# A helical minibinder against transcription factor E

The starting design was an 83-residue minibinder that laid its second and third helices against the HTH TFE/IIEalpha-type domain of transcription factor E from Saccharolobus solfataricus. All structures and outcomes here were computed, so they are plausible predictions that no experiment has checked.

Target sequence: AEDLFINLAKSLLGDDVIDVLRILLDKGTEMTDEEIANQLNIKVNDVRKKLNLLEEQGFVSYRKTRDKDSGWFIYYWKPNIDQIN

Starting binder: SKEVRALVKAIMKELSALIEKIGKKYGASKESRQMLNGLVLALFMAKVNHAPKKTPATILKIRGESLAAIAKIEKVLKAKAEN

Backbone model:
Amino acid sequence: AEDLFINLAKSLLGDDVIDVLRILLDKGTEMTDEEIANQLNIKVNDVRKKLNLLEEQGFVSYRKTRDKDSGWFIYYWKPNIDQIN
Amino acid sequence: SKEVRALVKAIMKELSALIEKIGKKYGASKESRQMLNGLVLALFMAKVNHAPKKTPATILKIRGESLAAIAKIEKVLKAKAEN
Repeated sequence: AEDLFINLAKSLLGDDVIDVLRILLDKGTEMTDEEIANQLNIKVNDVRKKLNLLEEQGFVSYRKTRDKDSGWFIYYWKPNIDQIN
Repeated sequence: SKEVRALVKAIMKELSALIEKIGKKYGASKESRQMLNGLVLALFMAKVNHAPKKTPATILKIRGESLAAIAKIEKVLKAKAEN
């Protein structure tokens, strides 16, 4: 199922987003954009652009949590590979 | 609105049935068909959620875009089945 999921993302969005999608699939748990950027050694803004493209086509989703210490929202991303509706 | 929610639900049922039929047509496993169903519904709902105005006309436009995405998904499934 993962190979088909990746191939569908390639077909709909192109190859540029696949590094982000593959990291999320390999991790098996939610990740922040900063964690993804660190693993891929690319700019966080480039990761955010790819995540937004993936999210717009339903390949990834996020949840946000308010960090009580800082007051800022933290976004945790996951692939939508086992989604049930 | 009530009309929009009913239209969204009807389209989700339509898209779910269509992708199931396509998955079976090309011999996709049960696991793959479950993944395809989730993806198509997530794709549709992402477009609905991002729409600036949720009118019936906008929802019908998104249905068309979702059908085009399913056509691309079908091409991928067909190519995989031919190998």

Binder helix 2 ran from the target's hydrophobic L4, F5, L8 and F59 across to its E55–G58 stretch. Helix 3 rested on target L4, L8 and L12.

## Along the contact helices

Round 1 paired M12→S, away from the interface in helix 1, with K72→Q in helix 3, where the lysine lay against target L12. Predicted affinity was about the same, and the start remained the incumbent, or best design so far. Q72 hydrogen-bonded to target S11, but helix 2 lost contacts with target L4 and L8, possibly cancelling any benefit.

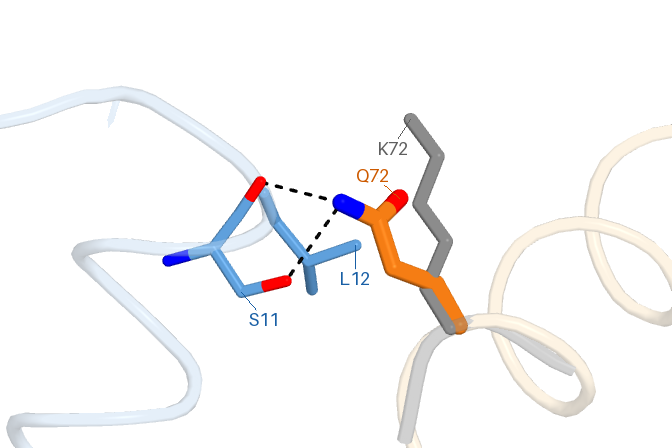
K72→Q beside target S11 and L12, with the old side chain gray, the new one orange and target residues blue. Here and below, any dashes link polar atoms that lie close in one sampled model; the description keeps to bonds found in a majority of the models.

Round 2 combined S32→W and A46→N in helix 2. The serine had grazed target A1 and L4, and the alanine had rested on target E56. The predicted loss was large. The binder could no longer be placed reliably; either larger side chain may have crowded the interface.

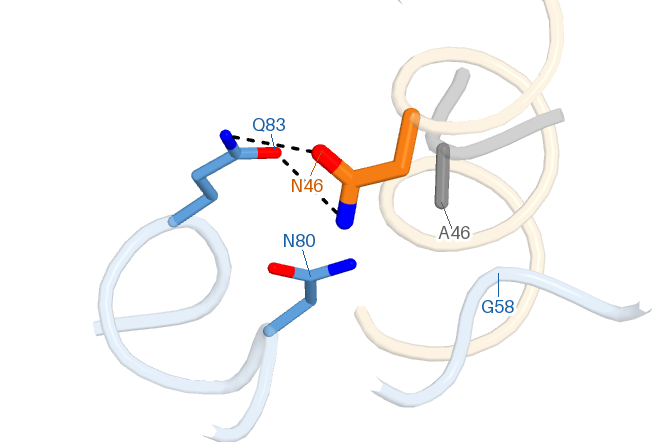
A46→N near target G58, N80 and Q83, with the old binder laid onto the new pose.

Round 3 made L39→I and L43→A in the middle of helix 2, where L39 touched target L8 and F59, and L43 touched target Q57. The pair brought a large predicted gain and became the incumbent. I39 met target F5, G58 and F59, A43 kept the Q57 contact, and binder K47 gained a hydrogen bond to the backbone of target E56. Reshaping this face may have let the helix settle closer, though neither substitution can take sole credit.

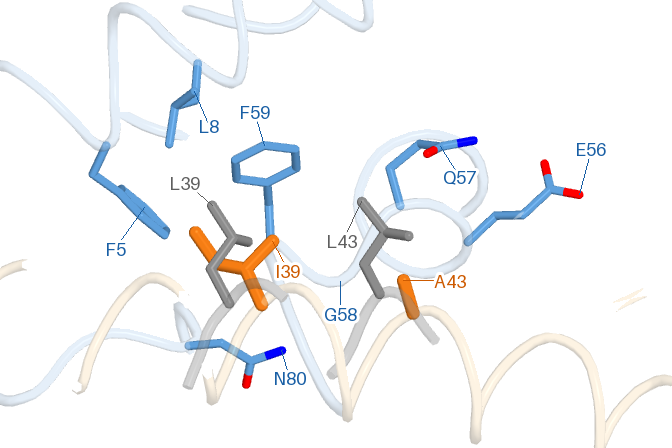
L39→I and L43→A among target F5, L8, E56, Q57, G58, F59 and N80.

Round 4 tried I39→M, over target F5, G58 and F59, with V76→F in helix 3, over target L8. Predicted binding hardly moved, so neither was kept. M39 traded target G58 for L8 and N80, while F76 spread across target L4, N7, L8 and S11. Contacts farther along helix 2 were rearranged or lost, perhaps offsetting the wider coverage.

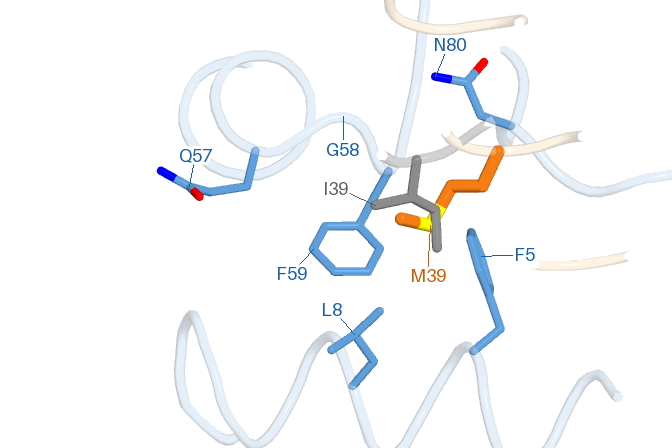
I39→M among target F5, L8, Q57, G58, F59 and N80.

## Around the target's first helix

Round 5 introduced M35→W in helix 2, where methionine nestled among target A1, L4, F5 and I81. This was predicted to diminish binding sharply, and no dependable binding arrangement emerged. A rigid indole probably could not fit where a flexible methionine had.

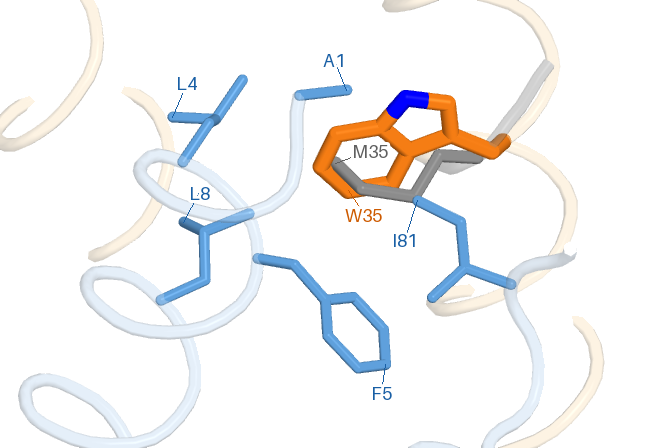
M35→W with target A1, L4, F5, L8 and I81.

In round 6, L77→V shortened a helix 3 residue that touched target L4. Predicted affinity held steady, and the incumbent stayed. V77 lost steady contact, but binder I73 reached target L12 and binder V76 reached target N7, which may have compensated.

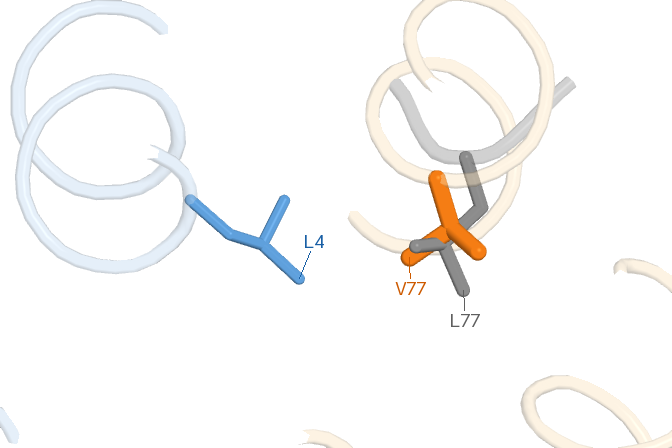
L77→V beside target L4.

Round 7 changed the neighbouring residue, which sat on target L8, with V76→L. The result was a predicted loss. Leucine still touched L8, but binder K47 lost its hydrogen bond, and helix 2 lost contacts with target E55 and G58. Size alone seems an unlikely cause, since phenylalanine had been tolerated alongside I39→M; leucine's shape may have altered how the binder sat.

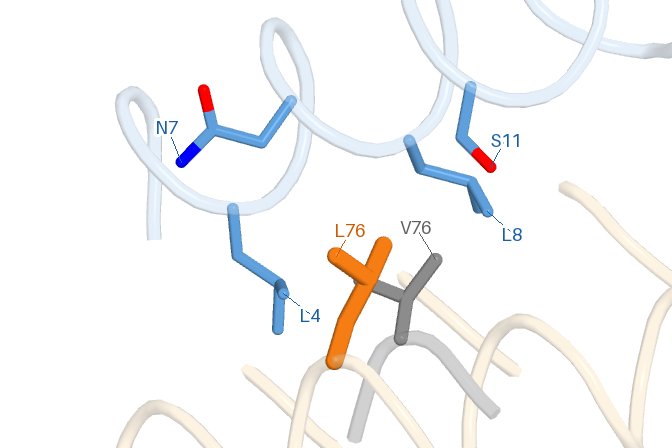
V76→L with target L4, N7, L8 and S11.

## The ends of helix 2 and the periphery

Round 8 made H50→Y at the far end of helix 2, where histidine hydrogen-bonded to target E55. Predicted affinity was far lower. Y50 bonded to both E55 and Y62 of the target, yet binder A46 left E55 and binder K47 lost its bond to E56. Accommodating the larger ring may have disturbed these neighbours.

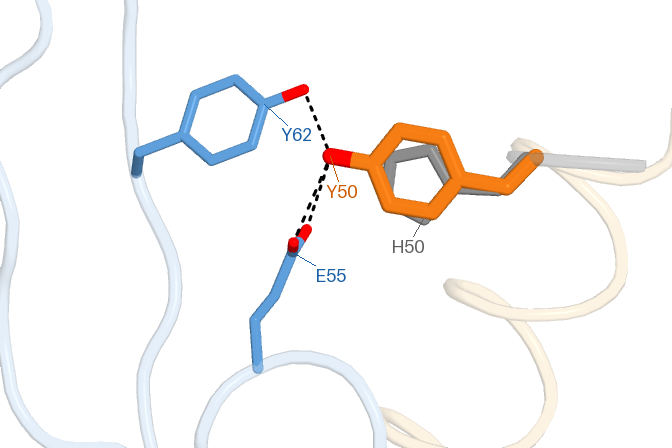
H50→Y beside target E55 and Y62.

Round 9 combined S32→D, at the fringe of target A1 and L4, with V40→N, at a helix 2 position lacking steady target contact. The pair was predicted to leave binding much as it was and was not retained. D32 touched target L4, N40 stayed out of contact, and binder Q34 hydrogen-bonded to target Q83. Small polar residues apparently fitted both sites.

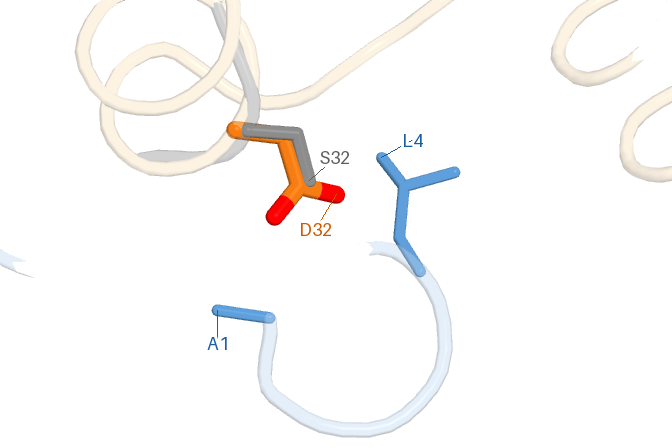
S32→D beside target A1 and L4.

Round 10 reversed a charge with E31→K, where glutamate lay against target A1. There was no clear predicted gain or loss, so glutamate stayed. K31 kept that contact and added target Q83, suggesting that charge mattered little at this edge.

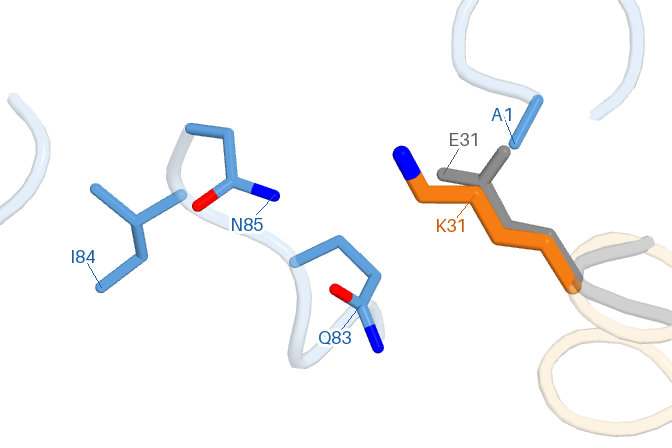
E31→K near target A1, Q83, I84 and N85.

In round 11, H50→R replaced the histidine bonded to target E55. The substitution was predicted to diminish binding. Arginine formed a salt bridge with E55 and touched target E56, but binder M35, A42 and A46 each gave up packing. The attractive charge pair may not have repaid that disturbance along the helix.

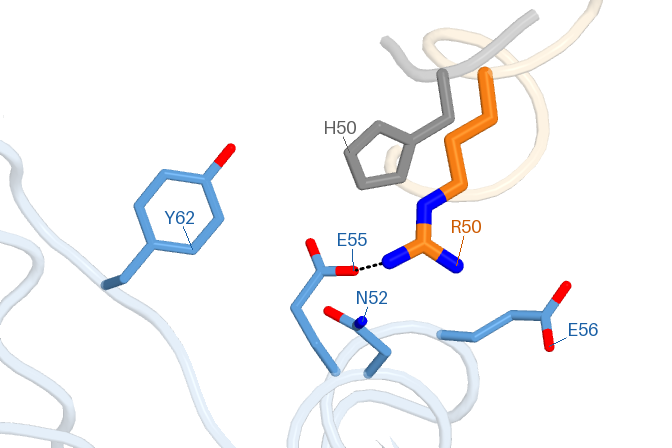
H50→R with target N52, E55, E56 and Y62.

Round 12 made S32→Y, where serine only brushed target A1 and L4. A large predicted loss followed. Tyrosine lay on target L4 and L8, but the binder shifted, losing contacts with target I81, G58 and Q57. Taken with the tryptophan and aspartate variants, this suggested too little room for a bulky ring.

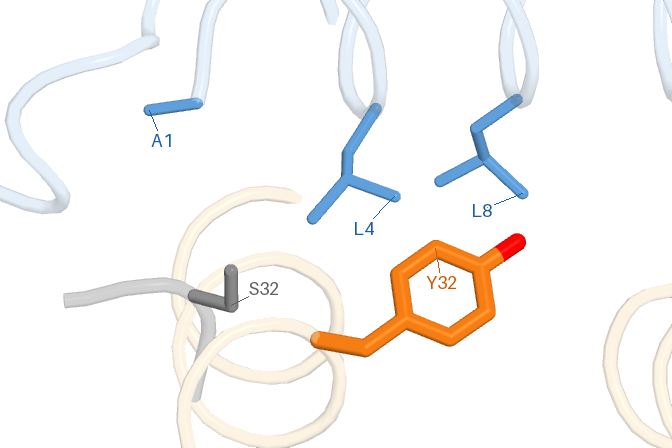
S32→Y with target A1, L4 and L8.

Round 13 tried K80→Q near the end of helix 3, where lysine skimmed target L4. Predicted affinity was essentially unchanged, and the incumbent stood. Glutamine made only glancing contact with target L4 and N7, consistent with a peripheral position.

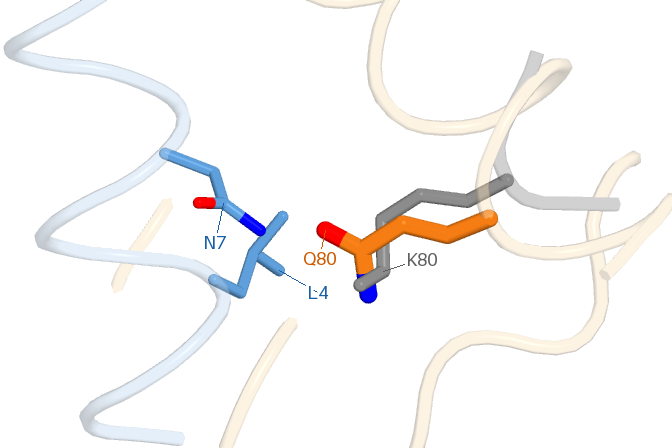
K80→Q near target L4 and N7.

Round 14 placed L18→I in helix 1, where leucine had no lasting contact with the target. Predicted binding stayed level, and leucine was retained. Isoleucine did not engage the target either, which probably explains the indifference.

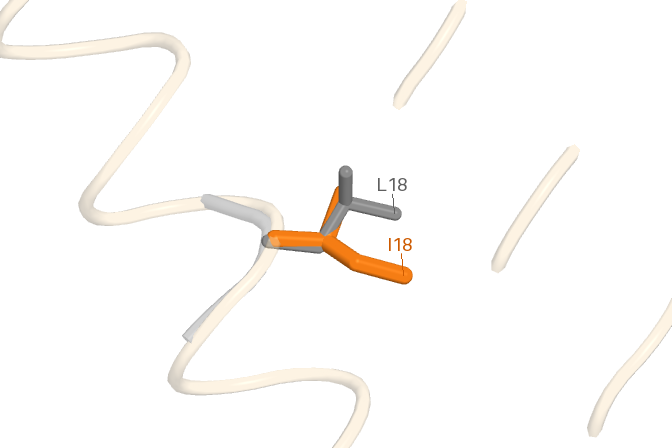
L18→I, with no target residue close enough to be drawn.

## The central face of helix 2

Round 15 joined M35→L, amid target A1, L4, F5 and I81, to K80→L, at the margin of target L4. Predicted affinity was lower. L35 kept those partners except A1, L80 remained marginal, and binder K47 lost its hydrogen bond. Branched leucine may have fitted position 35 less well than methionine, but the two substitutions were not tested separately.

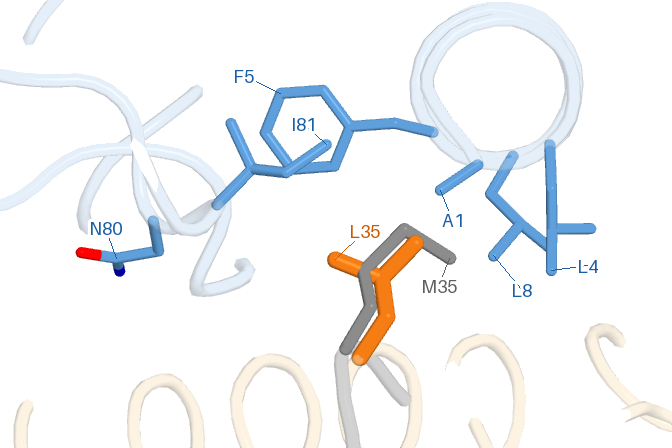
M35→L among target A1, L4, F5, L8, N80 and I81.

In round 16, A43→G removed the methyl group resting on target Q57. This was predicted to boost binding slightly and was carried forward. Glycine lightly skirted target E55 through G58, while binder I39 lost its contact with G58. Glycine usually costs helix stability, but here it may have eased a tight approach, in keeping with the earlier trimming of this position.

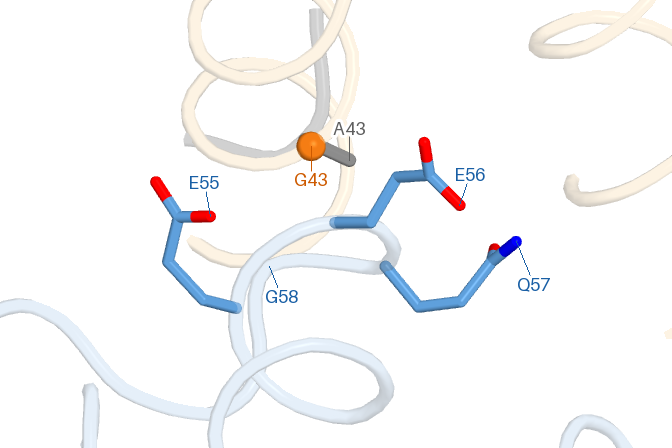
A43→G beside target E55, E56, Q57 and G58.

Round 17 made L36→I, where the incumbent's leucine only grazed target L8. A slight predicted gain made this the new incumbent. I36 sat more firmly on L8, and binder I39 regained target G58, although binder M35 left target A1. Branching nearer the backbone may have suited the available space.

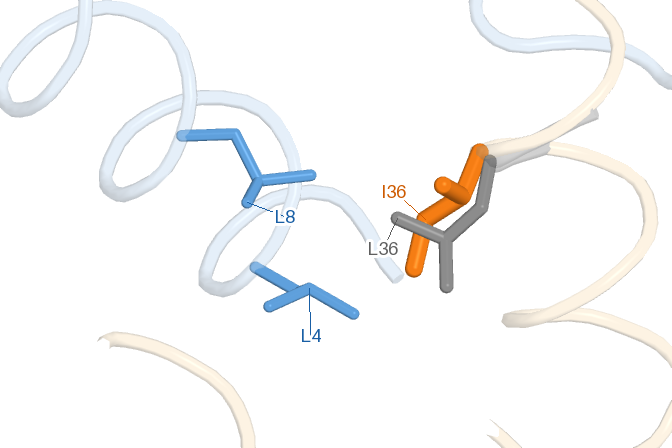
L36→I beside target L4 and L8.

Round 18 shortened that side chain on target L8 with I36→V. Predicted affinity was comparable, and isoleucine stayed. Valine scarcely reached L8, but binder A69 and I73 met target L12. Those contacts, or the branching that valine shares with isoleucine, may have made up the difference.

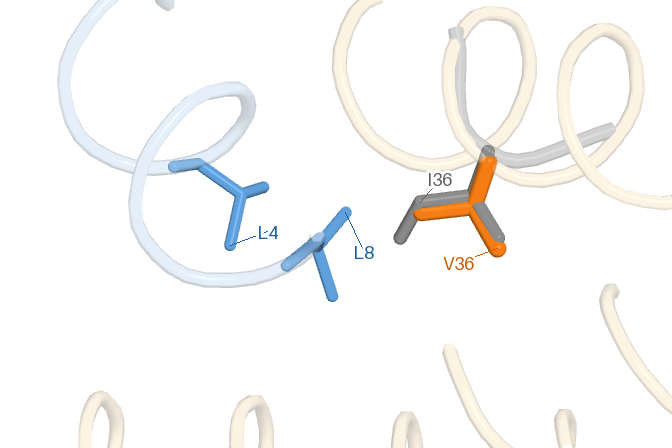
I36→V beside target L4 and L8.

## The whole interface

The best design came from round 17 and carried L36→I, L39→I and L43→G. Its interface was modelled with confidence, and its predicted affinity was far higher than the start's.

Final binder: SKEVRALVKAIMKELSALIEKIGKKYGASKESRQMINGIVLAGFMAKVNHAPKKTPATILKIRGESLAAIAKIEKVLKAKAEN

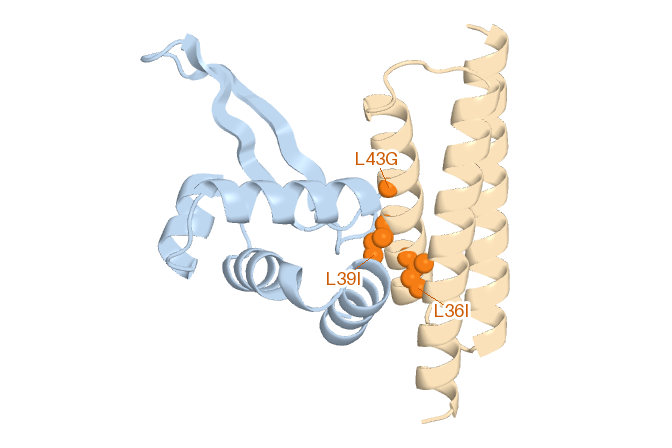
The final complex, with the target pale blue, the binder pale orange and side chains that differ from the start as orange spheres.

The predictions favored a closely fitted hydrophobic face on binder helix 2: flexible methionine at 35 against target L4, F5 and I81, isoleucine or valine at 36 by target L8, and isoleucine at 39 over target F5, G58 and F59. Opposite target E55–G58, they favored small residues, with binder A42, G43 and A46 accompanying K47's hydrogen bond to the E56 backbone. On helix 3, binder K72, I73, V76 and L77 covered the target's leucines and tolerated some variation.

The predictions argued against bulky aromatics at binder positions 32 and 35, leucine at 76, and tyrosine or arginine at 50, even though H50 was not a steady contact in the final model. Overall, they favored side chains that let helix 2 sit snugly over larger ones that added local contacts at their neighbours' expense.